# Side-chain preferences of a nanobody modelled against a Rieske protein

The starting design is a 125-residue nanobody (VHH) directed at a Rieske (2Fe-2S) protein from Planctomycetota. All structures and effects described here come from a predictive model, and real binding may differ.

Target sequence: MAAVNLIEATAVPTGQAAEVVANGRIFAVFNVDGQFRVIDGICPHAGGPLGKGMLRGNIVTCPWHGWQFNVESGHHCLNQRLCQKTYDSRVENNQVVIDLE

Starting nanobody: QVQLVESGGGVVQPGRSLRLSCAASGSTSGIYIMGWYRQAPGKQRELVASILVENGEANYADSVKGRFTISRDNSKNTMYLQMNSLKPEDTAVYYCYALVLDEDNPEYLLFNQYWGQGTQVTVSS

Predicted starting complex, target first:
């Protein structure tokens, strides 16, 4: 496990999403009422960028085809078998941080 | 594990064409989506195009629609990006990626990201 800084916490205001490149991978970072949620950022429908999606509460809508995921659980809203990997995050020194294997 | 190798980058004049290739090897049976991101100097990596392996559906970023075409040859596990009418703004490192079904979690449809090392495209007069 290695700690990875994703993005400055202040760069993602409450209710907003960001697409992040870290360790050669695409993540999506969401600020839900001060809680940072992190999931894999490539939508499995057609490869759209979840980090550029519209966030309402815990639900992100992919900007390409409108698939919706719960950003806390990672699950697709209509098909619970379909999910994005989630990453426990923390804020350290104004950075949203996750641990990667 | 999947390995991705890009090729076909180079230096071209505006208005010309290039064709990028991305060859996939290793455990390729689970590849669900392939596509391209690009990163220009001083900018964030951005999505360019994607293609679904199952049915060949292609999707494009607005900045490249009508100029770029993504395609795939199943027999060679190779994806292509045909780039026509190239502009200086297309100058970037182009990265191939794949979403691959995670076989360790069979009760879920969960995917891992794999990335190539990138190929440089430079469009200058």
């Amino acid at each position: 496990m290695a700690a990875v800084n994703l993005i400055e916490a202040t760069a993602v205001p409450t209710g907003q999403a960001a697409e992040v490149v870290a360790n050669g991978r695409i993540f999506a970072v969401f600020n839900v009422d001060g809680q940072f949620r992190v999931i894999d950022g490539i939508c499995p429908h057609a490869g759209g960028p979840l980090g550029k999606g519209m966030l309402r509460g815990n639900i992100v809508t992919c900007p390409w085809h409108g698939w919706q995921f719960n950003v806390e659980s990672g699950h697709h809203c209509l098909n619970q078998r379909l999910c994005q990997k989630t990453y426990d995050s923390r804020v350290e020194n104004n950075q949203v941080v996750i641990d990667l294997e | 594990q999947v390995q991705l190798v890009e090729s076909g980058g180079g230096v071209v004049q505006p208005g010309r064409s290039l064709r990028l290739s991305c060859a996939a090897s290793g455990s390729t049976s689970g590849i669900y989506i392939m596509g391209w991101y690009r990163q220009a100097p001083g900018k964030q990596r951005e999505l360019v195009a994607s293609i679904l392996v199952e049915n060949g559906e292609a999707n494009y970023a607005d900045s490249v629609k009508g100029r770029f075409t993504i395609s795939r040859d199943n027999s060679k596990n190779t994806m292509y990006l045909q780039m026509n009418s190239l502009k200086p703004e297309d100058t970037a490192v182009y990265y191939c990626y794949a979403l691959v079904l995670d076989e360790d979690n069979p009760e879920y449809l969960l995917f891992n990201q794999y990335w190539g090392q990138g190929t440089q495209v430079t469009v200058s007069s």

With each chain numbered sequentially, the nanobody's I33, S50, L52, Y97, L99 and F111 meet the target loop running from I42 to A46. In CDR3, L109 pairs its backbone with target R81 and C83. Binder Y37, R45, Q113 and W115 cover the target's V21–I26 region, while L47 and N59 lie against target W64. Each candidate carries one substitution and is compared with the working design, the best so far.

## CDR2 and the edge of CDR3

The first candidate, S50Y, is strongly disfavored by the calculation. The binder's serine hydrogen-bonds to the backbone of target A46, whereas tyrosine leaves the complex without a reliable placement. A ring is probably too large for a site so close to the target's main chain.

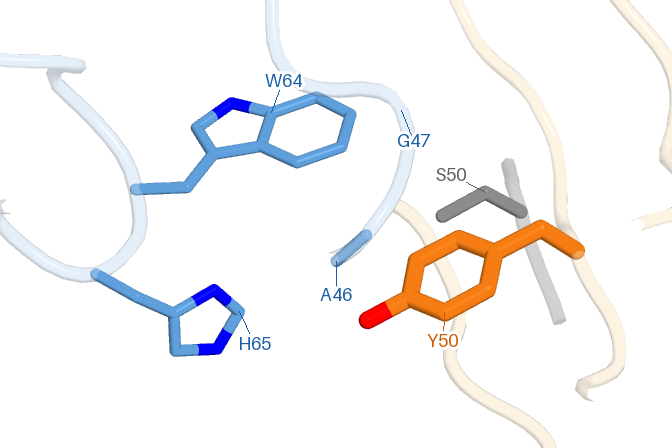
S50Y, with the old side chain in gray, the new one in orange and target A46, G47, W64 and H65 in blue. These views use one predicted model apiece and draw its polar contacts as dashes; the description keeps to bonds found in a majority of the models.

With E57F, predicted affinity is essentially unchanged. Glutamate and phenylalanine both only graze target H65, so exchanging a charge for a ring in this part of CDR2 seems to matter little.

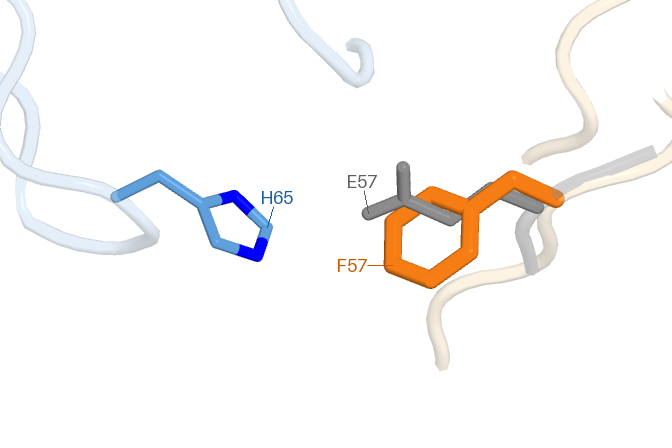
E57F beside target H65.

N112D has a large positive predicted effect and becomes the working design. Neither asparagine nor aspartate holds a steady target contact at this CDR3 position, although binder Q44 newly rests against target V21. The added negative charge might complement nearby target K85, but the contacts do not explain a gain of this size.

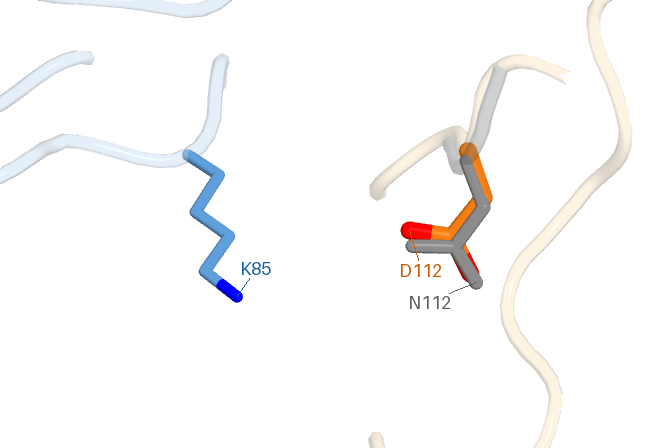
N112D and target K85.

## The central target loop and the flanking CDR3 segment

I33N ranks level with the working design. In CDR1, isoleucine packs against target P44, A46 and G47, while asparagine instead hydrogen-bonds to the backbone of P44 and H45. Binder Y32, Y37 and L47 also gain contacts with this loop, but binder Q44 and R45 lose theirs around target E19 and V21. These gains and losses appear to cancel, and isoleucine stays.

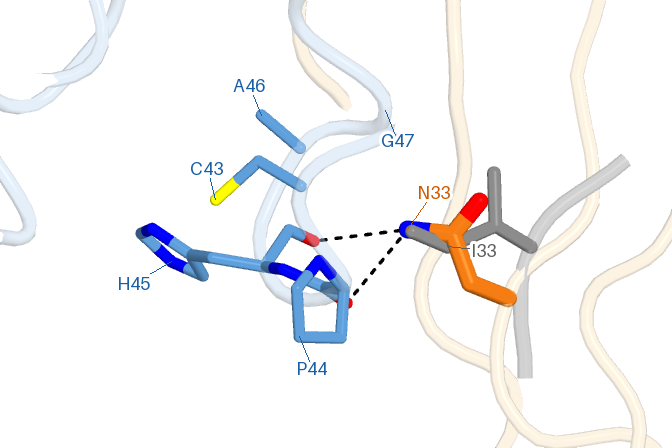
I33N against the target loop from C43 to G47.

The predicted effect of Y108E is neutral. The CDR3 tyrosine lies across target H75, R81 and C83, and glutamate keeps only the contact with C83. The ring's broader coverage apparently contributes little.

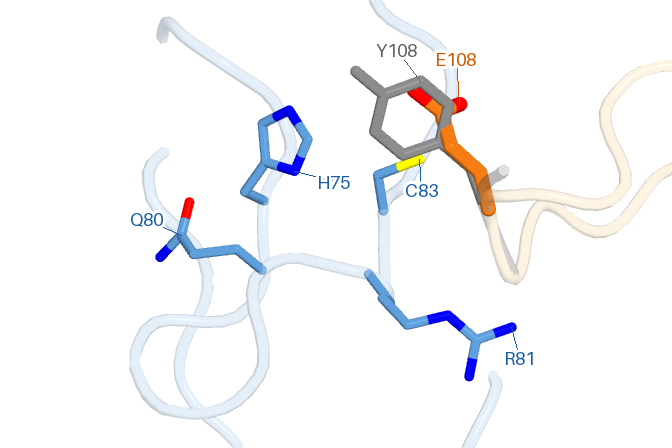
Y108E among target H75, Q80, R81 and C83.

S50F is expected to be a much weaker binder. Phenylalanine cannot make serine's hydrogen bond to the backbone of target A46, and no dependable binding mode emerges. Its resemblance to the tyrosine result points to ring size as a shared problem, though the lost bond may also count.

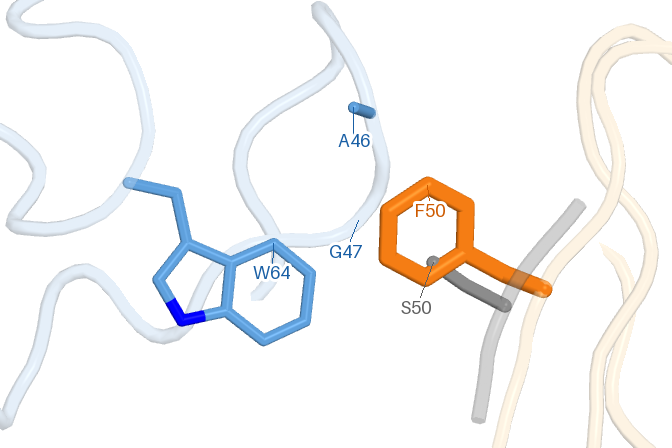
S50F near target A46, G47 and W64.

L99F ranks far lower. Like leucine, phenylalanine contacts target I42 and P44, and binder Q113 even gains a contact with target R25. The contacts alone do not account for the drop, but a rigid ring may fit this hydrophobic patch less well than a smaller, branched chain.

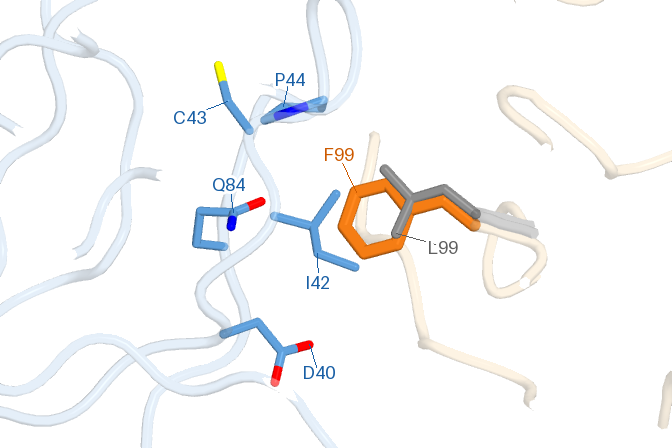
L99F with target D40, I42, C43, P44 and Q84.

Tested again, now alongside D112, S50Y still gives much lower predicted affinity. Serine's bond to target A46 again gives way to an uncertain placement, so the gain from D112 does not offset a ring here.

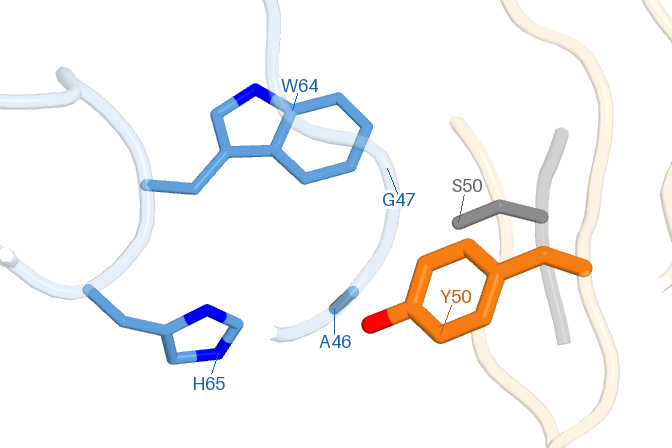
S50Y with target A46, G47, W64 and H65.

The calculation is indifferent to E107S. This CDR3 residue hydrogen-bonds to target R81 through its own backbone, which serine does as well as glutamate. The acidic side chain seems dispensable.

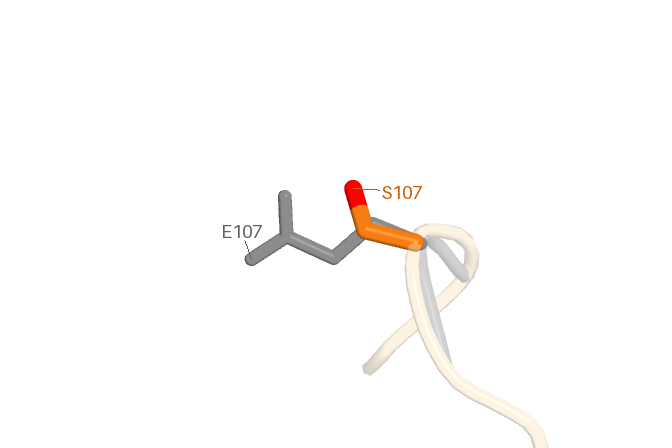
E107S, with no target residue close enough to be drawn.

For F111R, the predicted effect is strongly negative. The binder's phenylalanine rests on target P44, a common and favorable pairing of an aromatic face with a proline ring. With arginine the model cannot settle on a complex, plausibly because a flexible, charged chain is a poor substitute on this nonpolar surface.

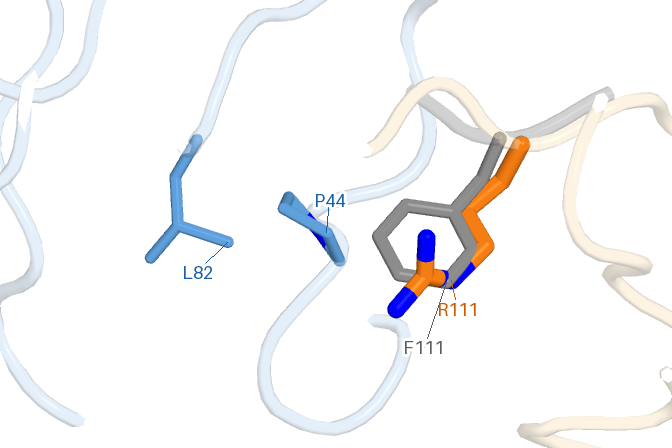
F111R beside target P44 and L82.

Y32K is favored by the calculation and joins D112 in the working design. Tyrosine makes no lasting target contact from this CDR1 position, whereas lysine packs on target P44, presumably through the hydrocarbon part of its chain. The backbone of binder P106 also gains a hydrogen bond to target R81, so the benefit may extend beyond the substituted site.

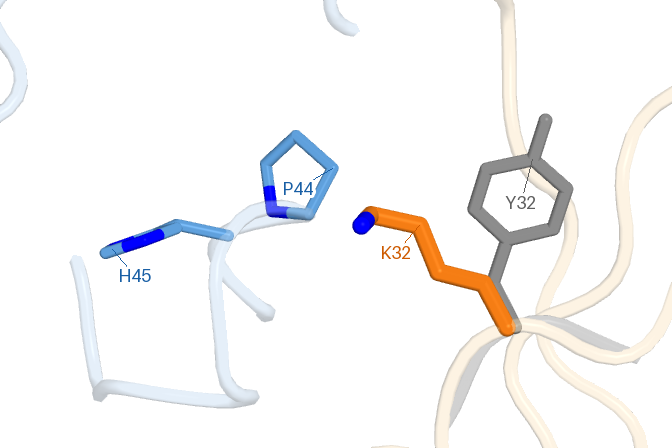
Y32K next to target P44 and H45.

## CDR3 and CDR1 around target I42 and R81

E107K leaves predicted affinity about where it was. Lysine only brushes target R81, and the backbone bonds to that residue from binder positions 106 and 107 disappear. Binder L110 loses target Q84, while binder Q44 gains target V20 and binder D112 no longer sits near the like-charged target D40. These shifts may offset one another, and even charge reversal is tolerated.

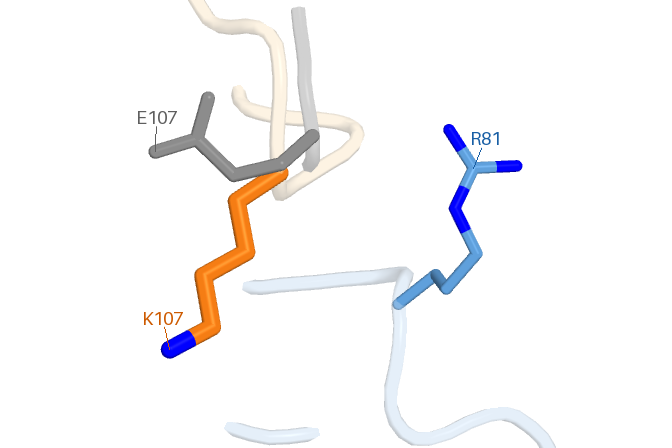
E107K and target R81.

Y97W ranks lower than the working design. Tryptophan preserves tyrosine's packing on target I42, but binder K32 loses its contact with target P44. The larger ring may shift the nanobody's seating on the loop.

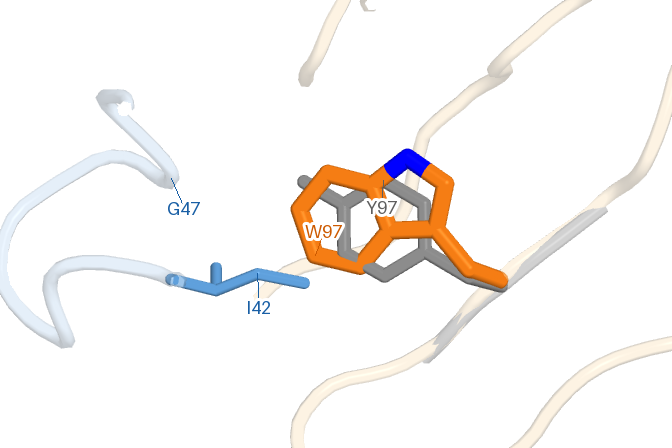
Y97W near target I42 and G47.

L110M is expected to bind about as well as the working design. Leucine lies along target C83, Q84 and K85; methionine retains C83 and K85, while neighboring binder Y108 loses its contact with C83. Either hydrophobic chain seems adequate on this strand.

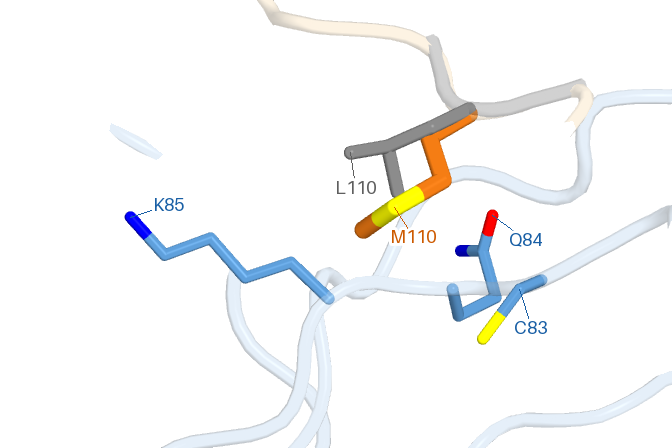
L110M along target C83, Q84 and K85.

L109I likewise has no appreciable predicted effect. Isoleucine maintains the backbone pairing with target R81 and C83 and the packing on L82. It adds packing against R81, while binder P106 loses its bond to that residue. Main-chain pairing readily accommodates a β-branched residue, which may explain the tolerance.

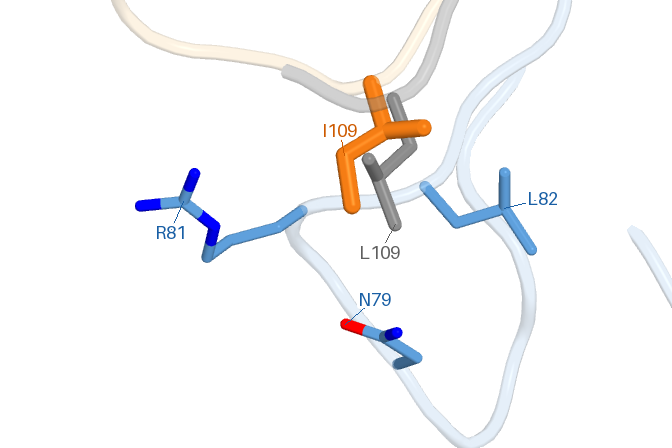
L109I with target N79, R81 and L82.

Predicted affinity is far lower for Y97Q. The tyrosine that covers target I42 gives way to a smaller, polar amide, and the docking becomes unreliable. Taken with the tryptophan result, this suggests that the site needs a nonpolar face of about tyrosine's size.

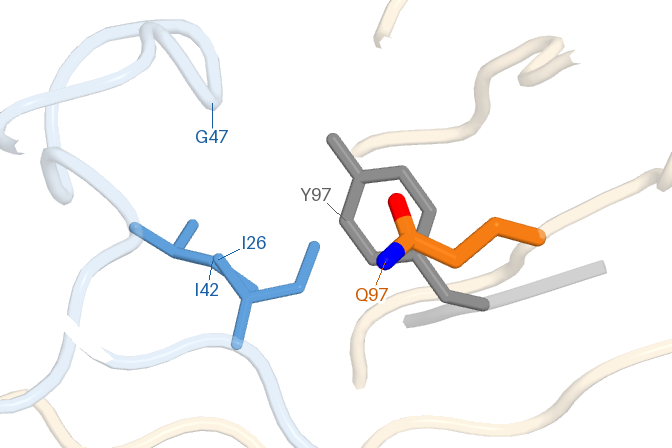
Y97Q among target I26, I42 and G47.

Y108I is neither favored nor disfavored by the calculation. Isoleucine gives up the ring's contacts with target H75 and C83 and scarcely reaches R81, while binder Q113 gains target R25. As with glutamate, losing the aromatic packing appears to cost little.

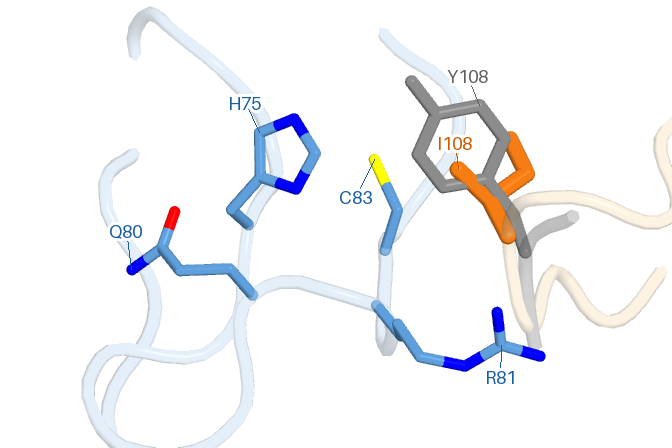
Y108I with target H75, Q80, R81 and C83.

L109V ranks about the same as the working design. The shorter valine still pairs its backbone with target R81 and C83 and reaches L82. Binder P106 loses its hydrogen bond, and binder D112 is no longer close to target D40. All the aliphatic residues tried here preserve the pairing, which probably matters more than their exact shape.

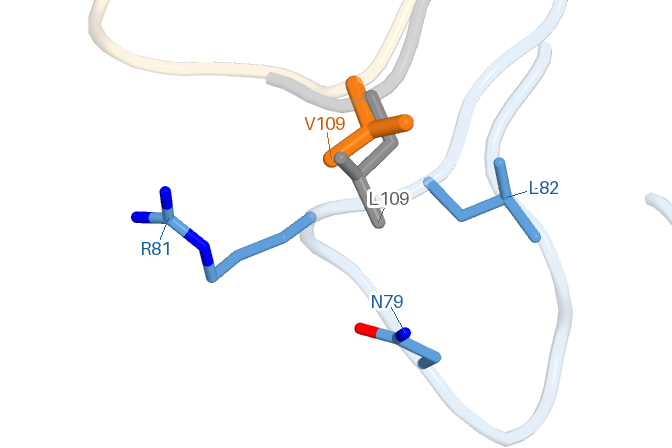
L109V beside target N79, R81 and L82.

I33S has a strongly negative predicted effect. Isoleucine's packing on target P44, A46 and G47 is lost, and serine forms no steady contact in its place. Since asparagine was tolerated, polarity alone is an unlikely cause. Serine is probably too short either to fill the space or to reach the loop's backbone.

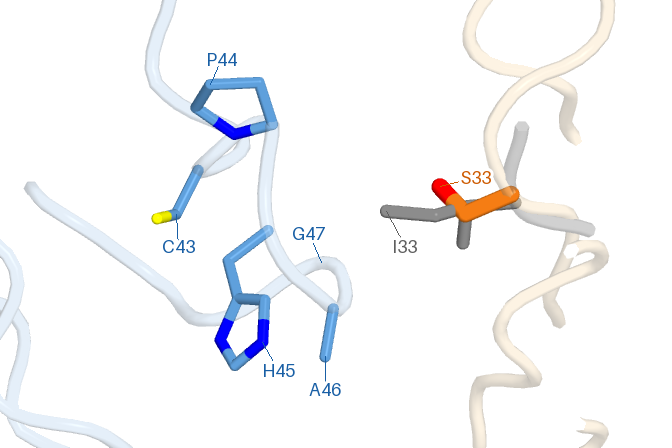
I33S facing the target loop from C43 to G47.

## The interface as a whole

The best design is Y32K+N112D, which ranks far higher than the start and has a confidently predicted interface.

Final nanobody: QVQLVESGGGVVQPGRSLRLSCAASGSTSGIKIMGWYRQAPGKQRELVASILVENGEANYADSVKGRFTISRDNSKNTMYLQMNSLKPEDTAVYYCYALVLDEDNPEYLLFDQYWGQGTQVTVSS

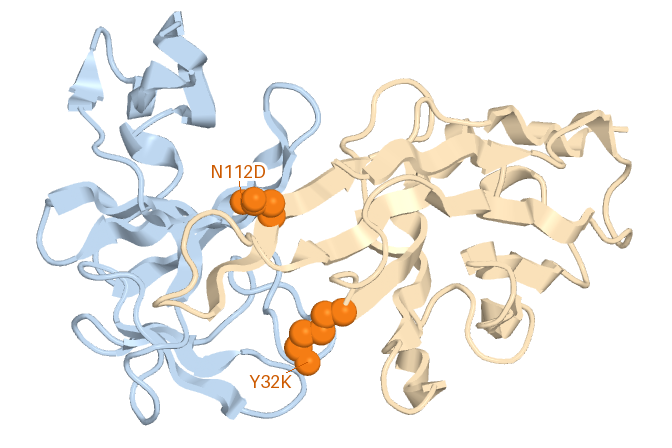
The whole final complex, with the target in pale blue, the binder in pale orange and the side chains that differ from the start as orange spheres.

The predictions favor a close fit to the target loop from I42 to G47. Target I42 and P44 are best served by binder Y97, L99 and F111, with K32 adding cover over P44. Binder position 33 needs to reach the loop, through isoleucine's packing or asparagine's hydrogen bonds, and position 50 favors a small serine bonded to the backbone of target A46. Aspartate is strongly preferred to asparagine at 112, for unclear reasons and despite lying near target D40.

Along target R81–K85, the model accepts leucine, isoleucine or valine at binder position 109, each keeping the backbone pairing, and leucine or methionine at 110. Binder positions 57, 107 and 108 tolerate varied chemistry. The contacts from binder Y37, R45, Q113 and W115 to the target's V21–I26 region persist, but these positions were not varied. The predictions advise against aromatic rings at binder positions 50 and 99, tryptophan or glutamine at 97, arginine at 111 and serine at 33.